# Nanobody variants against a DUF2505 family protein

Target, a DUF2505 family protein: MKIPSITFKAPEPELKVIKSVTVYISEKHSEMIIAPISKEPKDSYHYEQKDCEIIDLTSSTEIIGEAIKRNFNKFDIKEKKEGMGKKSDWPALKVSKEKSGRGFEEKYRRISIRGITDRNSTLKIETVMNLPIGIELTSTISAHCEPSELGNRILKIYRSEITERK

Starting nanobody (both chains are numbered sequentially): QVQLQESGGGLVQAGGSLRLSCAASGSNFIFWYMGWYRQAPGKQRELVAVIELSRIDYADSVKGRFTISRDNAKNTVYLQMDSLRPEDTAVYYCNAGSYYYYGGGYWGQGTQVTVSS

In silico complex, binder last:
């Protein structure tokens, strides 16, 4: 049997910047795409790293939470060599089951997880539902929560429903 | 069809102020981001300011002088421009969408801002 994967370690880099990670969930495609984020060093621009992680949506909340924490910890400050790119530079779209940005936006719900302060000890989880009006959903969680707690929270936010009254 | 319409541009003396507005029509969507770019003659289009759901970012050249805000109920983004300088002269473009990348999302037609000395 292989040794289990790496657990979270101290010390991690102490960046004086609010960190983030982006998650895209599609029920139709039964998958979650986790995009690690980079920040330009001299610009406020944030962009997705090329190596997104894809997880089956049926995975346990522990596996989901571990993957999110792992990719959150990949946040860095890095110059984007080719500048702001064309549509083909949207890493999550490129690994998704959609061919267009519009299709991707229709089939995947974006969820952002980011630090509330540059200490990144408390995280804000945030998404938008556009049905038929725009609705913002938010939640907060400790960055030190158990992986299964994070995974459960993400799925609860994704599966939140607002039913129109007719 | 989503359409973005800028307003508030014009001619202003250095040290003055302008407030740009950009209203999105054709949907009641909350865009993940809304923001402003500008393009001066002979230069590349550059980011001025962007506002996401919980993050605001500015180009270094405008920090402390420009303020971005949005009103999601009206699907409108604003750019308050104070302490204007001649080098702020440009066409200002509204941009909105889901993923922030150059040339992506929805774009307005632009509004001219001219700052005289």
């Amino acid at each position: 049997m292989k040794i289990p994967s790496i657990t979270f370690k101290a010390p991690e880099p102490e960046l004086k910047v609010i960190k983030s990670v982006t998650v895209y969930i599609s029920e139709k495609h039964s998958e979650m795409i986790i995009a690690p984020i980079s920040k330009e060093p001299k610009d406020s621009y944030h962009y997705e790293q090329k190596d997104c992680e894809i997880i089956d949506l049926t995975s346990s909340t522990e596996i989901i939470g571990e993957a999110i924490k792992r990719n959150f910890n990949k946040f860095d400050i890095k110059e984007k060599k080719e500048g702001m790119g064309k549509k083909s530079d949207w890493p999550a779209l490129k690994v998704s089951k959609e061919k267009s940005g519009r299709g991707f936006e229709e089939k995947y719900r974006r969820i952002s997880i980011r630090g509330i302060t540059d200490r990144n000890s408390t995280l804000k989880i945030e998404t938008v539902m556009n049905l038929p009006i725009g609705i913002e959903l938010t939640s907060t969680i400790s960055a030190h929560c158990e992986p299964s707690e994070l995974g459960n929270r993400i799925l609860k936010i994704y599966r939140s429903e607002i039913t129109e009254r007719k | 069809q989503v359409q973005l319409q800028e307003s508030g541009g014009g001619l202003v003396q250095a040290g003055g102020s302008l407030r740009l507005s950009c209203a999105a029509s054709g949907s009641n969507f909350i865009f993940w981001y809304m923001g402003w770019y500008r393009q001066a003659p002979g230069k590349q289009r550059e980011l001025v300011a962007v506002i996401e759901l919980s993050r605001i970012d500015y180009a270094d050249s405008v920090k402390g002088r420009f303020t971005i805000s949005r009103d999601n109920a009206k699907n409108t983004v604003y750019l308050q421009m104070d302490s204007l300088r001649p080098e702020d002269t440009a066409v200002y473009y509204c941009n909105a969408g889901s993923y922030y990348y150059y040339g992506g999302g929805y774009w307005g037609q632009g509004t001219q801002v001219t700052v005289s000395s």

All structures, and all verdicts on whether a mutation helps or harms binding, are computed rather than measured.

## 1. S54I

Ser54, in the nanobody's CDR2, hydrogen-bonds to target Glu126. With isoleucine there, predicted affinity falls sharply. The variant has no reliable pose, so its contacts are unknown, but isoleucine cannot replace the hydroxyl's bond and may crowd a charged spot.

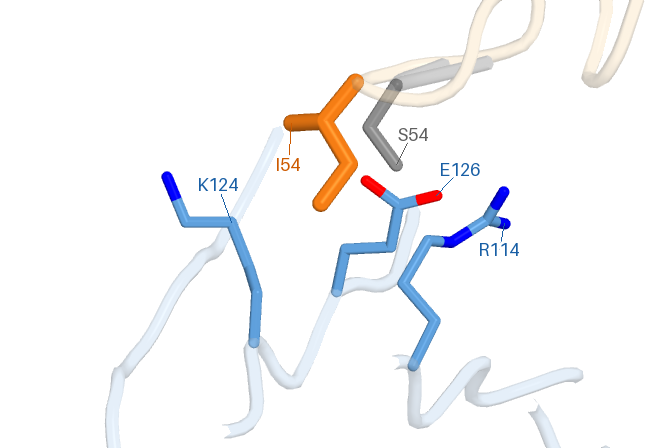
S54I near target Arg114, Lys124 and Glu126, with the old side chain gray, the new one orange and target residues blue. Throughout, dashed lines are the polar contacts of just the one model drawn; the discussion ignores those that don't recur across predictions.

## 2. F29Q, D57H and Y101E

Phe29 in CDR1 rests against target Asn130, Asp57 in CDR2 against Ser44, and Tyr101 in CDR3 against Lys87. The variant is predicted to bind more weakly.

Gln29 keeps its contact, His57 hydrogen-bonds to target Ser44 and the Tyr45 backbone, and Glu101 forms a salt bridge with Lys80. These gains may not repay the loss of an aromatic ring and of nanobody Ser98's bond to target Glu105.

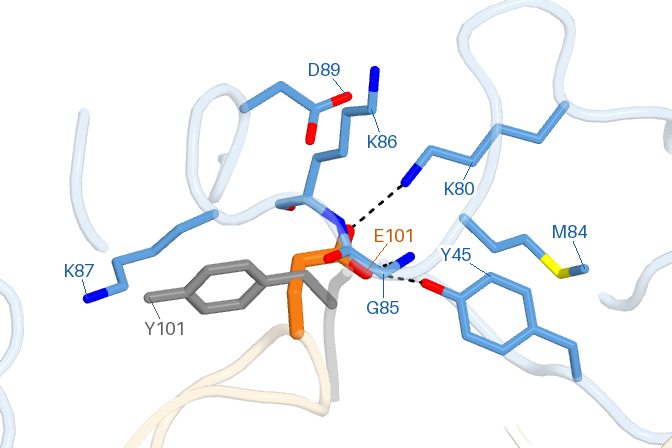
Y101E with target Tyr45, Lys80, Lys87 and Asp89.

## 3. R55L, S98N and Y99W

CDR2's Arg55 hydrogen-bonds to target His46 and the Ser44 backbone, but lies near the like-charged Arg114. In CDR3, Ser98 bonds to target Glu105 and, through its backbone, Arg110. Tyr99 touches target Trp90 and bonds to the Glu48 backbone. Predicted affinity rises, and this variant becomes the parent.

In a shifted pose, Leu55 lies against target His46 and Arg114, and nanobody Glu52 gains a salt bridge to Arg114. Trp99 meets target Lys87, Trp90 and Gly101, while the backbones of Asn98 and Trp99 bond to Arg110. Less repulsion and a larger ring could both help, though neither is isolated here.

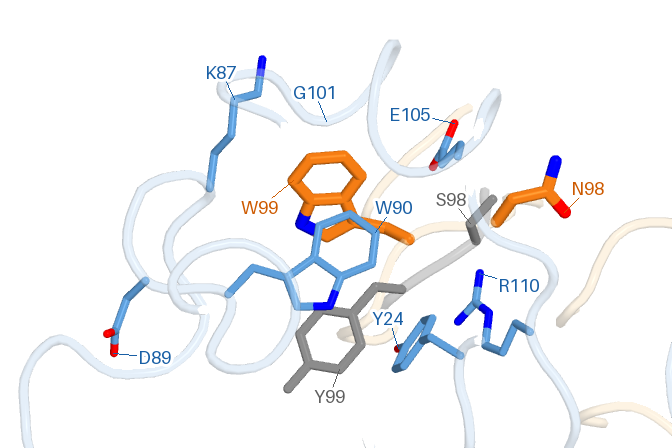
Y99W and S98N with target Lys87, Trp90, Glu105 and Arg110.

## 4. W32F

Trp32 in CDR1 covers the target strand residues Arg110, Ile111, Ser112 and Val128. Predicted affinity is lower with phenylalanine. The new ring reaches only Arg110 and Ser112, suggesting that this surface needs the breadth of an indole.

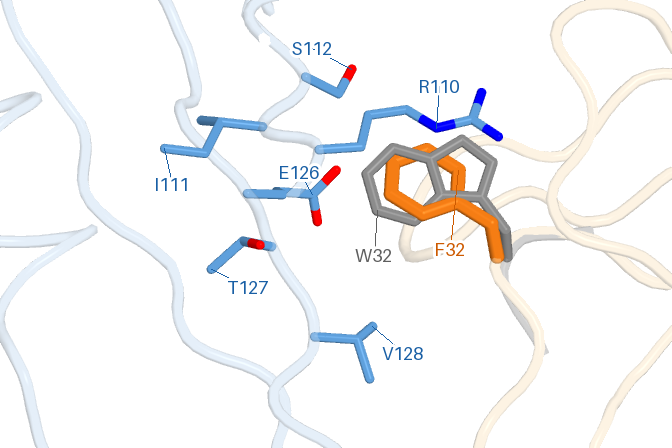
W32F with target Arg110, Ile111, Ser112 and Val128.

## 5. I30T, W32P and W99Y

Ile30 in CDR1 contacts target Val128 and Gly134 through Glu136, and its backbone bonds to Asn130. Trp32 covers the neighboring strand surface, and Trp99 sits against target Lys87 and Trp90. The calculation strongly disfavors the combination.

The pose moves, leaving Thr30 with only target Val128, Pro32 with only Arg110, and Tyr99 over at His46 and Glu48. Shrinking these side chains together probably sacrifices too much buried surface.

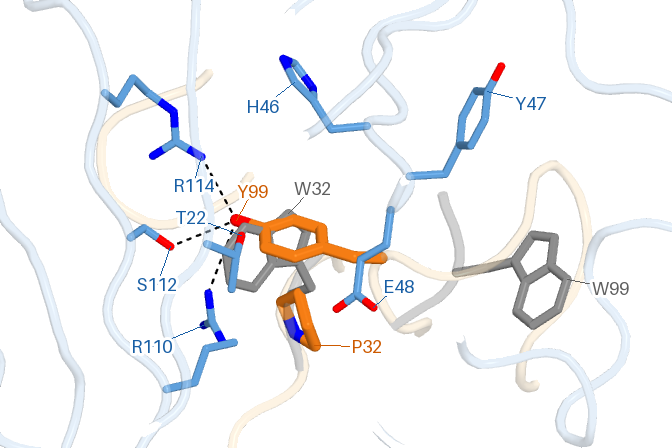
W99Y and W32P with target His46, Glu48 and Arg110, the old binder laid onto the new pose.

## 6. W32K

The parent's Trp32 stretches from target Arg110 to Val128. With lysine, the nanobody is predicted to bind far more weakly. The pose shifts and Lys32 touches only Arg110. A thin, flexible chain is likely a poor substitute for a flat ring, and its positive charge may be unwelcome beside arginine.

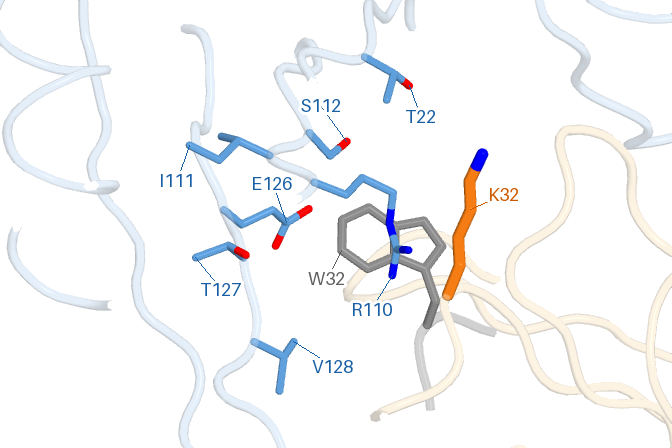
W32K with target Arg110, Ser112 and Val128.

## 7. D57T, A59L and Y101F

In CDR2, Asp57 contacts target Ser44 and Ala59 just grazes it. Tyr101 now lies against target Tyr45, Tyr47, Lys80 and Gly85. Together, the mutations are computed to be unfavorable.

Thr57 keeps Ser44, Leu59 finds no stable partner, and Phe101 touches Gly85 and bonds through its backbone to Tyr45. Nanobody Leu47 loses target Ser44 and Tyr45, and Trp99 loses its bond to Arg110. The interface seems to loosen, but no single mutation can be blamed.

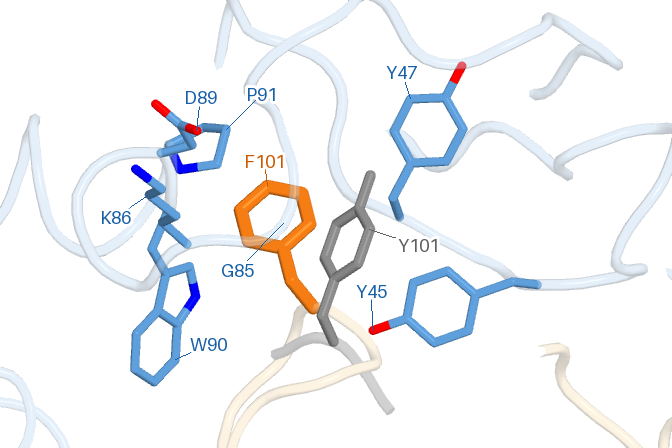
Y101F with target Tyr45, Tyr47 and Gly85.

## 8. W32N

Trp32, whose ring spans target Arg110, Ile111, Ser112 and Val128, becomes asparagine. Predicted affinity drops steeply. Asn32 retains only Arg110, the pose shifts, and nanobody Ile30 leaves target Ile135 and Glu136. A small polar group apparently cannot hold CDR1 in place.

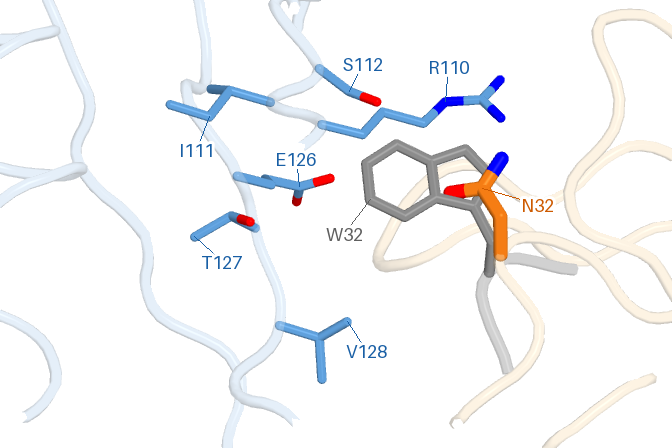
W32N with target Arg110, Ile111, Ser112 and Val128.

## 9. F29L and Y100N

Phe29 touches target Asn130. In CDR3, Tyr100 hydrogen-bonds to the backbone of target Gly85, Lys86 and Asp89 and leans on Trp90 and Pro91. Predicted affinity is about unchanged, so the parent stays.

Leu29 still meets Asn130, while Asn100 keeps only Trp90 and the Asp89 bond. Tyrosine's many contacts may be worth less than they appear.

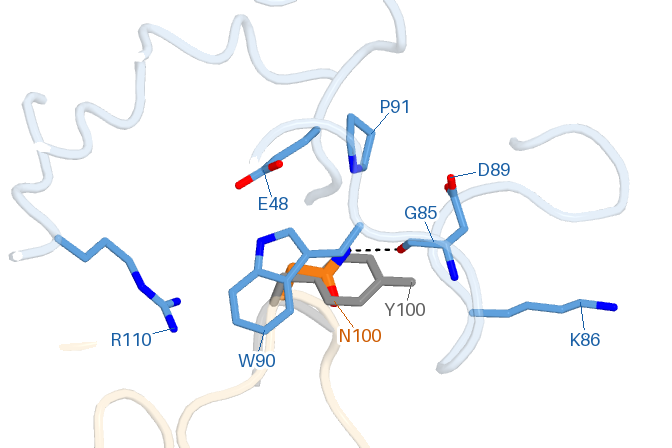
Y100N with target Gly85, Lys86, Asp89 and Trp90.

## 10. W32P and Y102S

Trp32 lies across the target's strands, and Tyr102 in CDR3 touches target Tyr45. The calculation disfavors this pair. Ser102 keeps its contact, but Pro32 reaches only Arg110 and CDR1 rearranges in a shifted pose. Losing the indole is a plausible cause, although the serine may contribute.

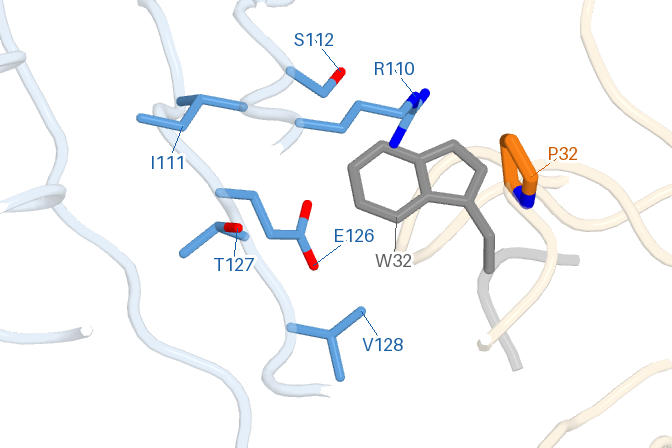
W32P with target Arg110, Ile111, Ser112 and Val128.

## 11. F29L and Y100G

Phe29 sits beside target Asn130, and Tyr100 engages the stretch from Gly85 to Pro91. This variant is predicted to bind more tightly and becomes the parent.

Leu29 keeps Asn130, and Gly100 only brushes the target. Its neighbors gain: Tyr101 reaches target Trp90, and the Tyr102 backbone bonds to Tyr45. Variant 9 also carried F29L, so glycine accounts for the difference between them, perhaps by giving CDR3 the room and flexibility to settle.

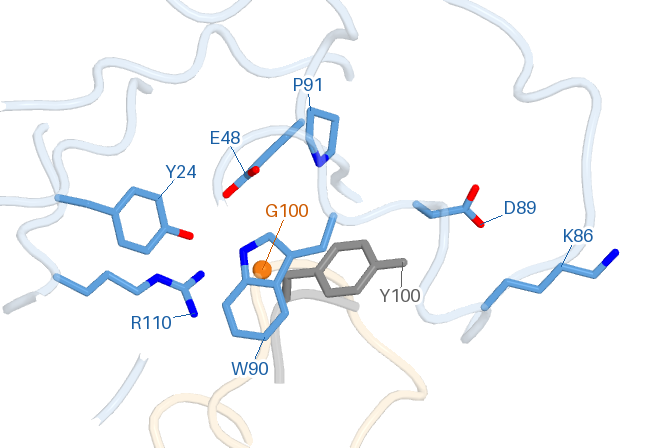
Y100G with target Tyr24, Glu48, Trp90 and Arg110.

## 12. D57T and N98D

Asp57 contacts target Ser44, and the Asn98 backbone bonds to target Arg110. Predicted affinity is much lower.

Thr57 keeps its contact. Asp98 adds a salt bridge to Arg110 but brings its charge close to target Glu105, and the contacts just gained by Tyr101 and Tyr102 disappear. Repulsion may outweigh the salt bridge, though D57T cannot be excluded.

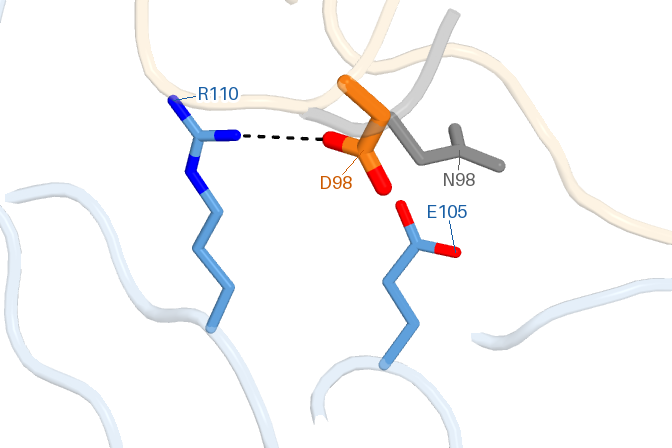
N98D with target Glu105 and Arg110.

## 13. Y101F

Tyr101 now touches target Gly85, Lys86, Lys87, Asp89 and Trp90, and hydrogen-bonds to the Lys87 backbone. Phenylalanine is favored by the calculation and is carried forward.

Phe101 nestles among target Tyr47, Met84, Gly85, Asp89 and Trp90. Without the hydroxyl, the ring seems free to take a more hydrophobic seat. The same mutation was part of disfavored variant 7, but with other mutations and a parent that still had Tyr100.

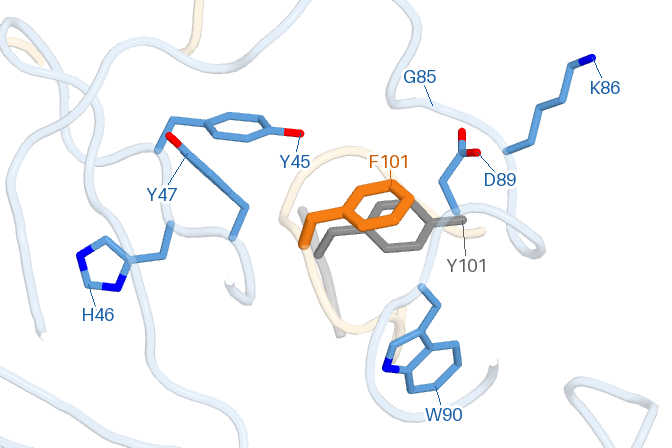
Y101F with target Tyr47, Gly85, Asp89 and Trp90.

## 14. N98Q and Y102R

Asn98 bonds through its backbone to target Arg110. Tyr102 lies along target Ser44 to His46, with backbone bonds to Tyr45 and His46. Predicted affinity falls a long way.

The pose changes, taking Gln98 to target Trp90 and Arg102 to Lys80, while nanobody Trp32 leaves Arg110 and Ile111. Losing these CDR3 backbone bonds probably unseats the wider interface.

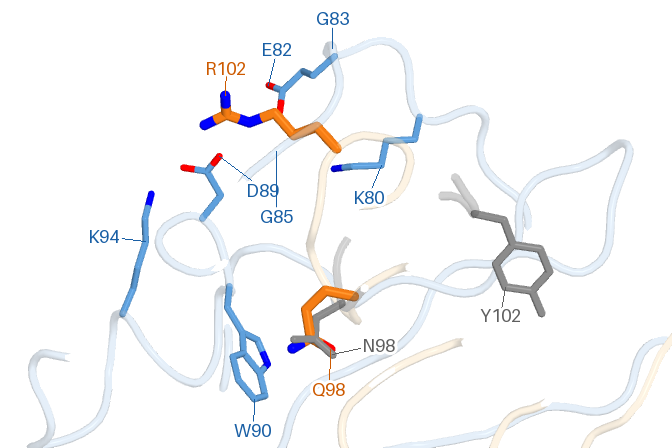
Y102R and N98Q with target Lys80 and Trp90, the old binder laid onto the new pose.

## 15. W99Y

Trp99 rests against target Lys86, Lys87 and Trp90, with its backbone bonded to Arg110. The tyrosine variant is predicted to bind much more weakly.

Tyr99 keeps all of these but Lys86, while nanobody Ala59 and Asp60 lose target Asp43 and Lys42. The larger ring may fill the site better, but the contacts do not fully explain so large a drop.

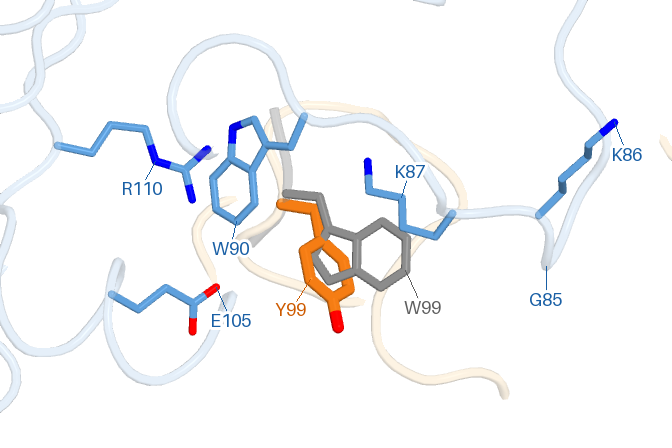
W99Y with target Lys86, Lys87, Trp90 and Arg110.

## 16. N98S

Asn98, whose backbone bonds to target Arg110, reverts to the starting serine. The mutation is computed to be highly unfavorable. Ser98 merely skims target Trp90 and Glu105, and both it and Trp99 lose their bonds to Arg110. In this parent, asparagine may hold the loop in the shape those bonds require.

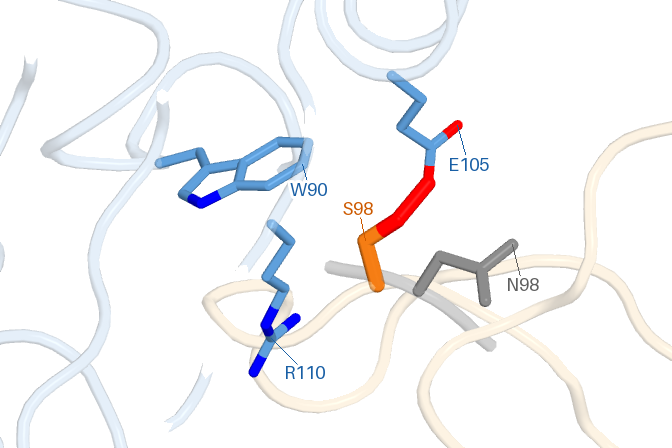
N98S with target Trp90, Glu105 and Arg110.

## 17. Y58V and F101Y

Tyr58 in CDR2 has only a faint contact with target Ser44, while Phe101 sits among target Tyr47, Met84 and Trp90. Predicted affinity is lower.

The Val58 backbone bonds to Ser44, but Tyr101 trades Tyr47 and Met84 for Lys86 and Lys87. This agrees with variant 13, although Y58V may share responsibility.

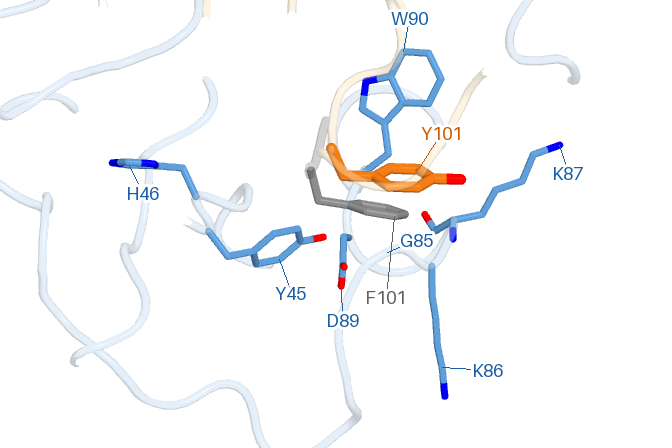
F101Y with target Gly85, Lys86, Lys87 and Trp90.

## What the target wants

Variant 13 is the best overall. It carries F29L, R55L, S98N, Y99W, Y100G and Y101F, and is predicted to bind far more tightly than the starting nanobody, with a confidently modelled interface.

Final nanobody: QVQLQESGGGLVQAGGSLRLSCAASGSNLIFWYMGWYRQAPGKQRELVAVIELSLIDYADSVKGRFTISRDNAKNTVYLQMDSLRPEDTAVYYCNAGNWGFYGGGYWGQGTQVTVSS

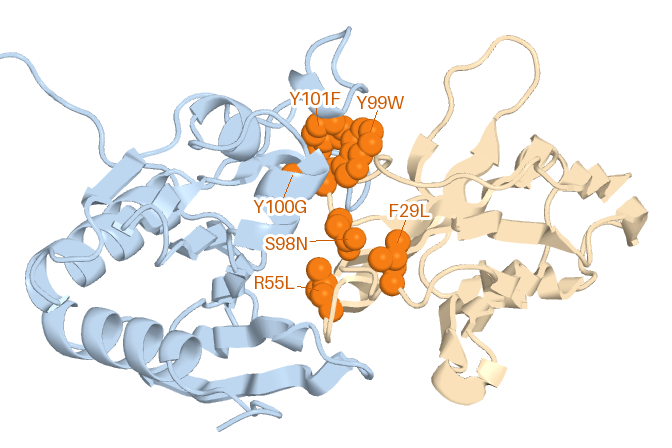
The final complex, with the target pale blue, the nanobody pale orange and side chains that differ from the start as orange spheres.

The predictions favor broad aromatic anchors: tryptophan at nanobody position 32 over target Arg110 to Ser112, tryptophan at 99 against Lys87 and Trp90, and phenylalanine at 101 beside Tyr47 and Met84. Within CDR3, they favor glycine at 100 and asparagine at 98, which seem to help the loop make its backbone bonds to target Arg110 and Glu48. Tyr102 adds bonds to target Tyr45 and His46, and like Ile30 in CDR1 it was never changed alone.

In CDR2, the calculations favor keeping Ser54 as a small hydrogen-bonding partner for target Glu126. Leu55 and Glu52 appear to suit target Arg114, though R55L was only tested in combination.

They argue against smaller side chains at 32 or 99, a bulky hydrophobic one at 54, and probably a negative charge at 98 near target Glu105. An extra salt bridge or hydrogen bond does not ensure higher predicted affinity, especially when the aromatic anchors or backbone bonds are disturbed.